The target is a type III secretion system chaperone from Variovorax.

Target sequence: MNQSQFNGICEAAARALHVDPSKQDGRYSLSIDEVEVLMDFDDTEDGDALFFYIDLGDTDSHERAEVCEQLLQLNLRTHGTLRGAYAFNAGSSRALFCGELRDDEALDGEFVAEMLRFHLEETKTAREVIGLRASEGHGVLLTSVLA

Starting binder sequence: SAKEEFARVLGIIQENAEIARKADTAEARYLKASDSIRAIVKSGLDRAYKDELLEIVQVTFADINKEAAERNN

Modelled complex:
């Protein structure tokens, strides 16, 4: 997948989702029902992968080990349920789901939009658990993390 | 007709759901959900029909994954 194909797919997906995308440094950010999703692509020879990163929320620094343990347990319990993994971004202190969409044919915007909705629903419980922890200790909206 | 296309796509979803219920791996269940979403997207159905079928996929595969997780515990 090249940059032009990726741009077209992300713009079409944003239209299907009825959101205004934000583009920076060749990547796209979508805010879907107040959930931030970063989009990127594989420009290697295999060229058929779109990457997406669903924000799961801020990890309170004094509870980081517990959150990371929960993310590892989610990966163990849900191995293969989604094409991706739960992860922690040390630079932003945010938990995320790192996913990929592979397609033997070119991806299209409507399919990407619906697959993003599917993954948003499948990751909802993880996002709610992390959001509850943030509310107990410190409520921070980190929309700047995806900028 | 739109009714015939809806029934055809619903049949694909139901068949994929049956395969997913019998699947041994979570990846196989995921691929059937993905196949179902692609069938809806490639259909000639109006948005309202597509939204109805997408909700069916979402609920159906959430239940399948929940049941599979309970079997593995």
């Amino acid at each position: 997948m090249n940059q032009s194909q990726f741009n077209g797919i992300c713009e079409a997906a944003a239209r299907a989702l009825h959101v205004d995308p934000s583009k920076q440094d060749g990547r796209y950010s979508l805010s879907i029902d107040e959930v931030e999703v970063l989009m990127d692509f594989d420009d290697t020879e295999d060229g058929d992968a779109l990457f997406f990163y669903i924000d799961l929320g801020d990890t309170d620094s004094h509870e980081r080990a517990e959150v990371c343990e929960q993310l590892l347990q989610l990966n163990l319990r849900t191995h293969g349920t989604l094409r991706g993994a739960y992860a922690f971004n040390a630079g932003s202190s945010r938990a995320l789901f790192c996913g990929e969409l592979r397609d033997d044919e070119a991806l299209d915007g409507e399919f990407v939009a619906e697959m993003l909705r599917f993954h948003l629903e499948e990751t909802k419980t993880a996002r709610e658990v992390i959001g509850l922890r943030a509310s107990e200790g410190h409520g921070v909206l980190l929309t700047s993390v995806l900028a | 007709s739109a009714k015939e296309e809806f029934a055809r796509v619903l049949g694909i979803i139901q068949e994929n759901a049956e395969i997913a219920r019998k699947a041994d791996t979570a990846e196989a269940r995921y691929l059937k959900a993905s196949d179902s979403i692609r069938a809806i997207v490639k259909s000639g159905l109006d948005r309202a029909y597509k939204d109805e079928l997408l909700e069916i996929v979402q609920v159906t595969f959430a239940d399948i994954n929940k049941e599979a997780a309970e079997r593995n515990n």

Every structure and every change in binding described here is computed, not measured.

The first design puts glutamate in place of the binder's Arg47 and threonine in place of Phe61, both on helix 3. It ranks far worse than the start, which remains the baseline. Arg47 forms salt bridges with target Glu110 and Glu114, while Phe61 only grazes target Phe118. The variant has no reliable predicted pose. Repulsion between carboxylates is a plausible cause, although the effects of the two mutations cannot be separated.

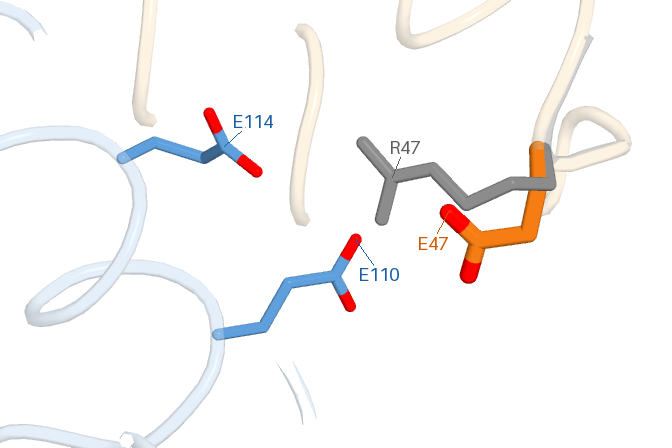
Glutamate in place of Arg47, overlaid on the earlier pose, with the old side chain gray, the new one orange, and target Glu110 and Glu114 blue. Each close-up shows one of several predicted models, with close polar atoms joined by dashes; the discussion ignores those that don't recur across predictions.

Valine in place of Ala33, on helix 2, gives a predicted gain and becomes the baseline. Both side chains rest against target Phe118, but valine offers the ring more nonpolar surface, which may explain the advantage. Elsewhere, binder Arg38 gains a salt bridge with target Glu105, and binder Glu27 loses its backbone hydrogen bond to target Gly80.

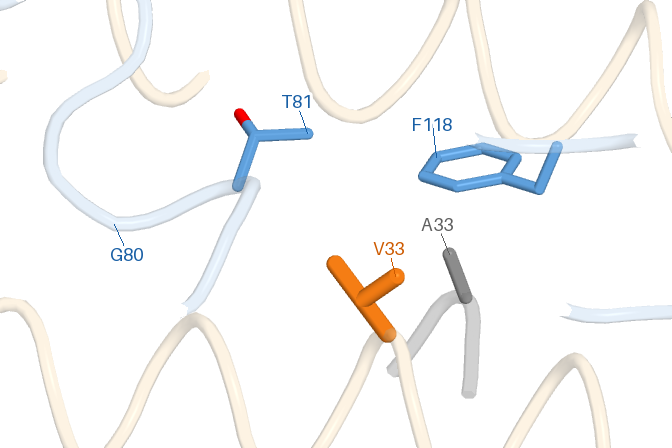
Valine in place of Ala33, with target Gly80, Thr81 and Phe118.

Alanine in place of Val41, farther along helix 2, ranks better and is carried forward alongside Val33. Either residue meets target Glu110 and Glu114, so the smaller one probably lets the helix settle with less crowding. Binder Tyr30 gains a hydrogen bond to target Glu105, while binder Arg38 gives up its salt bridges with target Asp103 and Glu105.

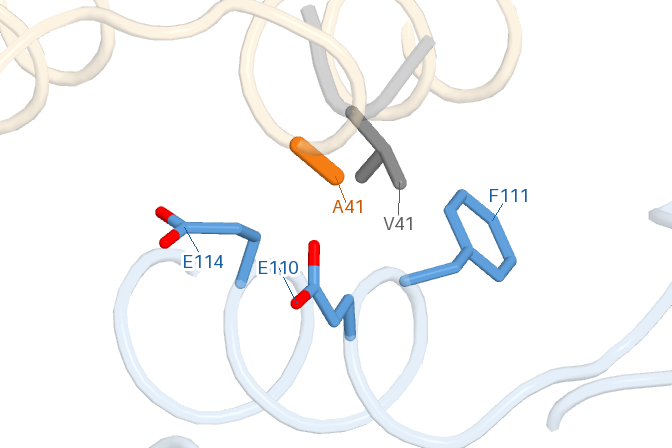
Alanine in place of Val41, with target Glu110, Phe111 and Glu114.

With serine in place of Arg29 on helix 2, the design ranks about level with the baseline, which is retained. Arginine only brushes target Gly80, whereas serine sits against it and hydrogen-bonds to its backbone. Binder Tyr30 also trades its hydrogen bond to target Glu105 for one to the Gly80 backbone. New hydrogen bonds may bring little when they replace bonds to water.

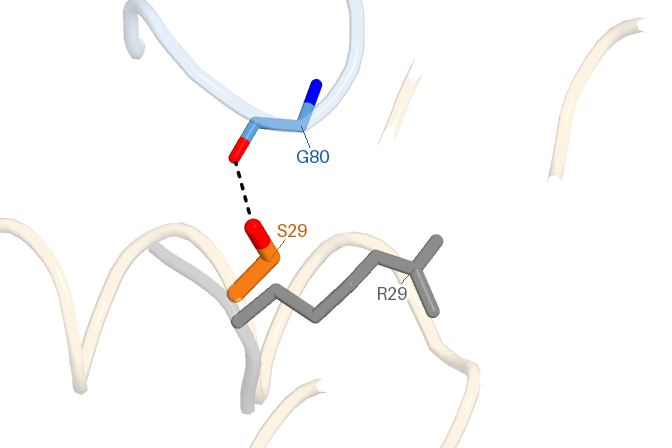
Serine in place of Arg29, beside target Gly80.

The next design combines glutamine in place of Ile37 with valine in place of Ala41, and the predicted loss is large. Ile37, on helix 2, lies against target Phe111, Glu114, Met115 and Phe118, a mostly hydrophobic patch. Glutamine keeps only Met115 of these and hydrogen-bonds to target Arg83 as the pose shifts. A polar amide probably suits the patch poorly, but Val41 has already ranked below alanine and may share the blame. Neither mutation is kept.

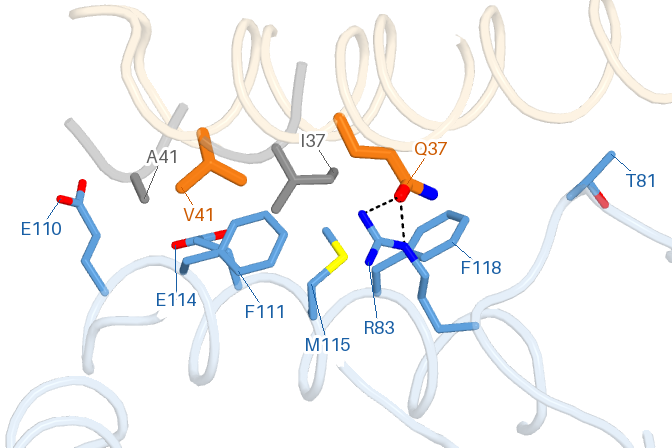
Glutamine in place of Ile37 and valine in place of Ala41, with target Arg83, Glu110, Phe111, Glu114, Met115 and Phe118.

Leucine in place of Ala26, on helix 2, is expected to hurt and is set aside. Alanine scarcely reaches target His79 and Gly80, while leucine presses against His79. Binder Tyr30 loses its hydrogen bond to target Glu105, but that also happens in the Ser29 design without penalty, so the contacts offer no clear explanation.

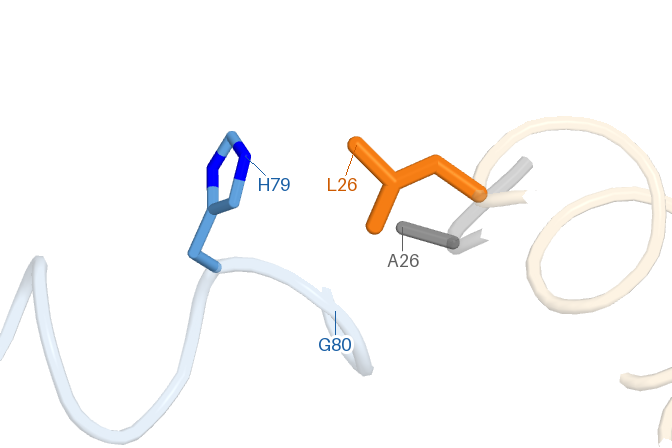
Leucine in place of Ala26, near target His79 and Gly80.

Alanine in place of Phe61 scores below the baseline, so phenylalanine stays. The ring makes only glancing contact with target Thr81, and alanine packs against that same residue, which does not account for the result. The ring may support the binder's own fold, or the lost hydrogen bond between binder Ser34 and target Glu105 may matter.

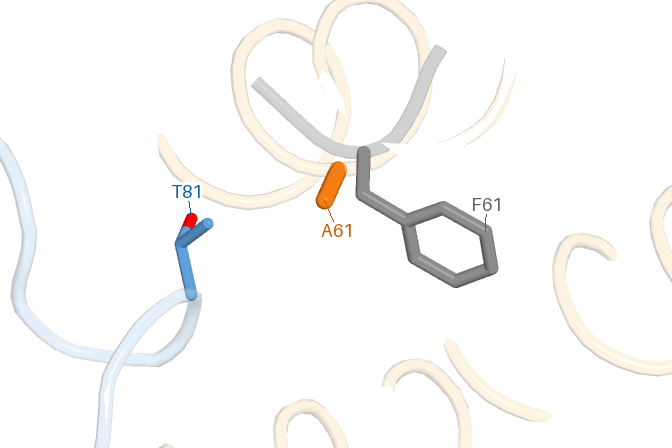
Alanine in place of Phe61, beside target Thr81.

Lysine in place of Arg29 leaves the ranking essentially unchanged and is not adopted. It makes fuller contact with target Gly80 than arginine does, preserves the positive charge and disturbs no other contact. Taken with the serine result, this suggests a tolerant position.

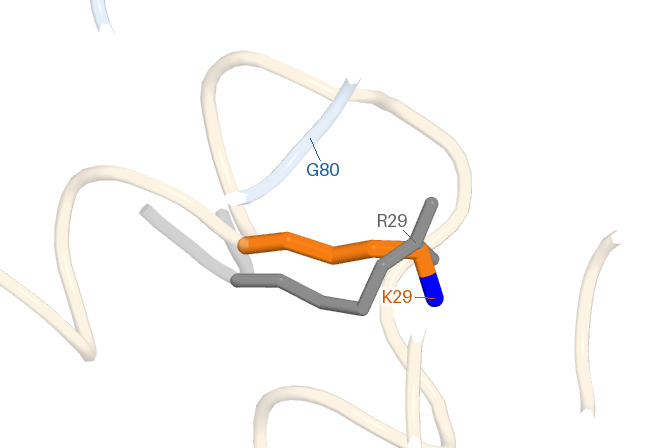
Lysine in place of Arg29, beside target Gly80.

Lysine in place of Arg38, on helix 2, is predicted to make little difference, and the baseline stands. Arginine hydrogen-bonds to the backbone of target Glu105 and Ala106 and lies against Ala106 and Phe111. Lysine retains only the Phe111 contact. The long aliphatic stem or the positive charge, which both residues share, may count for more than those hydrogen bonds.

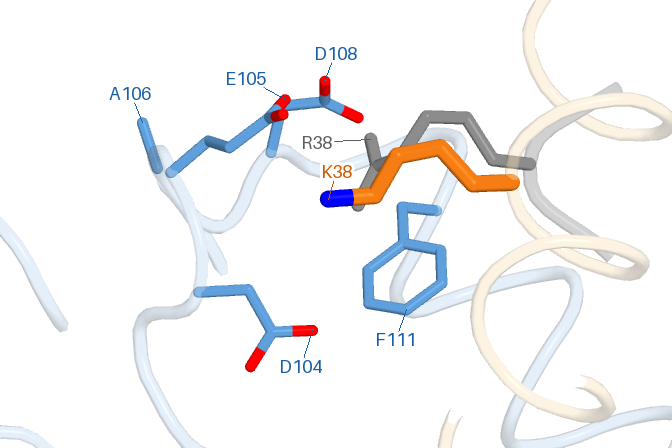
Lysine in place of Arg38, with target Glu105, Ala106 and Phe111.

A design with phenylalanine in place of Ala41 scores far below the baseline and is dropped. The ring keeps alanine's contacts with target Glu110 and Glu114 and also reaches Phe111. Touching more of the target need not mean fitting it better: the ring probably crowds the target helix and may shield its carboxylates from water.

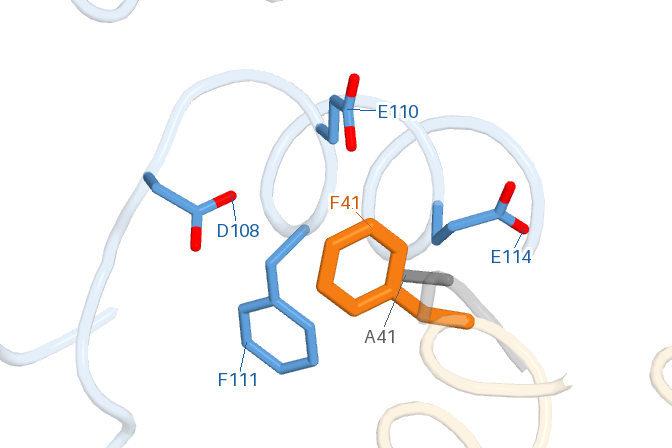
Phenylalanine in place of Ala41, with target Glu110, Phe111 and Glu114.

Glutamine in place of Ala26, together with leucine in place of Tyr30 on the same helix, ranks worse, and neither is retained. Gln26 goes beyond alanine's light touch, packing against target His79 and Gly80 and hydrogen-bonding to His79. Leu30 keeps tyrosine's contacts with target Leu82 and Arg83 and adds Gly80 and Thr81, but loses Met115 and the hydrogen bond to Glu105. Tyrosine may span this surface better, though either mutation could be responsible.

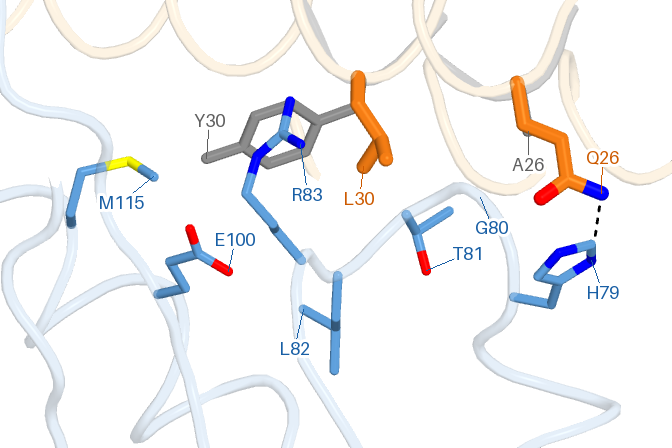
Glutamine in place of Ala26 and leucine in place of Tyr30, with target His79 through Arg83 and Met115.

Pairing leucine in place of Glu27 with histidine in place of Arg47 brings a large predicted loss, and the baseline is unchanged. Glu27, on helix 2, forms a salt bridge with target Arg83, and Arg47 forms one with target Glu114, although each also lies near a like charge. The variant cannot be placed on the target with confidence. Leucine is uncharged and histidine mostly so, making lost charge pairing a reasonable inference, but neither mutation is tested alone.

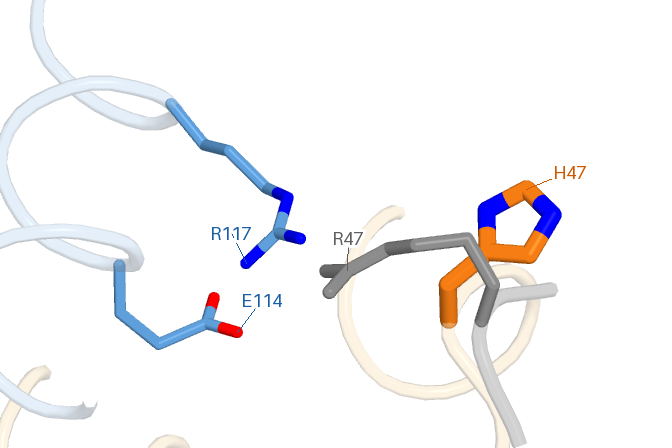
Histidine in place of Arg47, with target Glu114 and Arg117.

Leucine in place of Ala41 ranks far worse, so alanine remains. Whereas alanine meets target Glu110 and Glu114, leucine meets Glu110 and Phe111, and the binder shifts on the target. Valine, phenylalanine and leucine all score below alanine here, which points to a shortage of room.

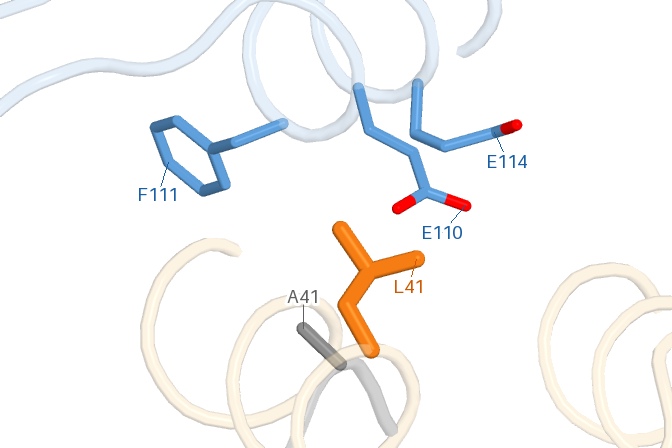
Leucine in place of Ala41, with the earlier binder overlaid on the new pose beside target Glu110, Phe111 and Glu114.

Methionine in place of Val33 and arginine in place of Gln58 are together expected to help, and both enter the baseline. Met33 maintains the contact with target Phe118 using a longer, more flexible side chain. On helix 3, Gln58 touches only target Glu122, whereas Arg58 forms a salt bridge with it and also lies along Phe118 and Glu121. Better coverage of the ring and a complementary charge could both contribute, so the gain belongs to the pair.

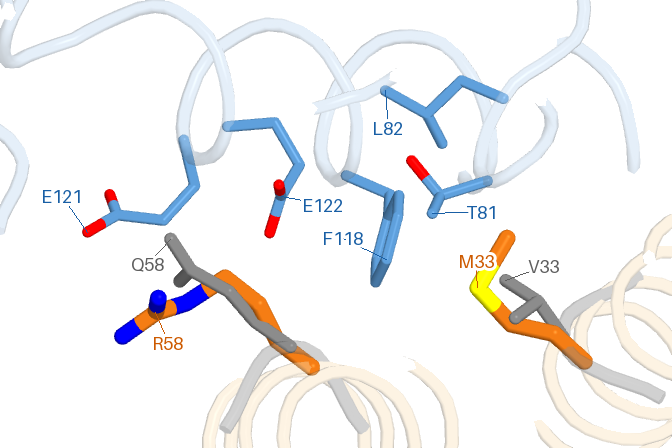
Methionine in place of Val33 and arginine in place of Gln58, with target Phe118, Glu121 and Glu122.

Arginine in place of Met33, combined with leucine in place of Ala41, scores far below this new baseline and is discarded. Arg33 still touches target Phe118, but brings a charge to a nonpolar contact. Leu41 again loses target Glu114, and the pose again moves. Since leucine alone causes a large predicted loss, this design says little about arginine at position 33.

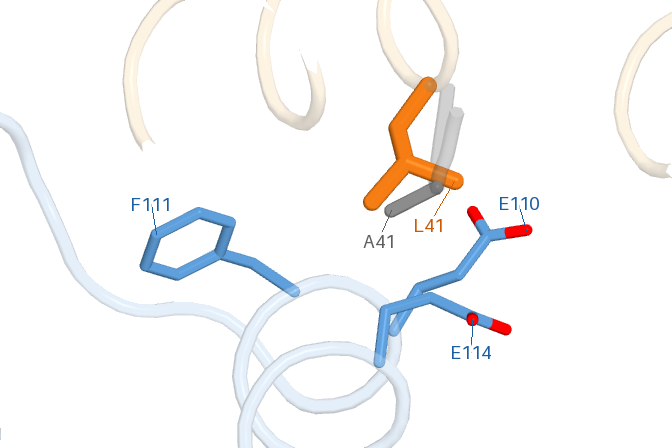
Leucine in place of Ala41, with target Glu110, Phe111 and Glu114.

Aspartate in place of Leu31, on helix 2, ranks on a par with the baseline and is not carried forward. Leucine only skims target Arg83, Asp104 and Glu105, while aspartate forms a salt bridge with Arg83. The nearby acidic residues, or the loss of packing between binder Tyr30 and Ser34 and target Glu105, may offset that attraction.

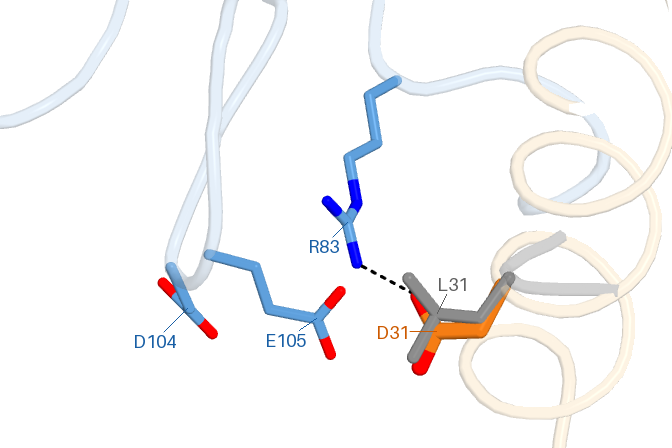
Aspartate in place of Leu31, with target Arg83, Asp104 and Glu105.

The best design overall carries methionine in place of Ala33, alanine in place of Val41 and arginine in place of Gln58. It ranks far better than the start, and its interface is predicted with confidence.

Final binder sequence: SAKEEFARVLGIIQENAEIARKADTAEARYLKMSDSIRAIAKSGLDRAYKDELLEIVRVTFADINKEAAERNN

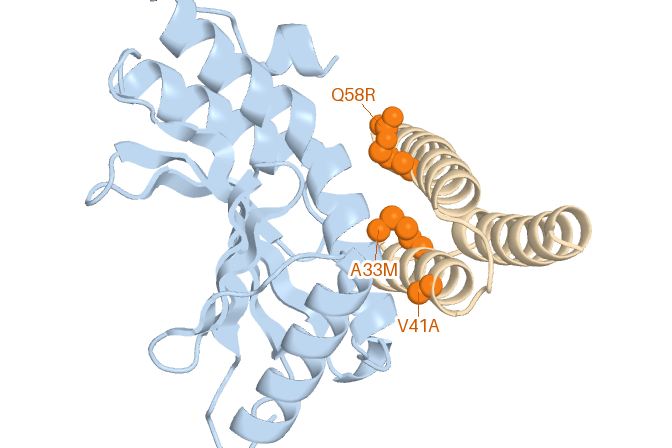
The whole final complex, with the target pale blue, the binder pale orange and the side chains that differ from the start as orange spheres.

Against this target, the predictions favor a nonpolar center on binder helix 2. Ile37 covers target Phe111, Met115 and Phe118, and position 33 does well with a hydrophobic residue larger than alanine against Phe118, either valine or, alongside Arg58, methionine. The clearest preference is for a small side chain at position 41, where alanine faces target Glu110 and Glu114. Binder Tyr30 extends the interface to target Leu82, Arg83 and Glu105, and position 38 accepts arginine or lysine against target Phe111.

Around that center, the favored design pairs opposite charges: binder Glu27 with target Arg83, binder Arg47 with target Glu114, and binder Arg58 with target Glu122. Support for these, as for Tyr30 and Ile37, comes from paired mutations and is less direct. The predictions argue against bulk at position 41, leucine at 26 and alanine at 61, and more tentatively against a polar residue at 37 or an acidic one at 47. Added polar contacts at positions 29 and 31 are tolerated but bring no expected gain.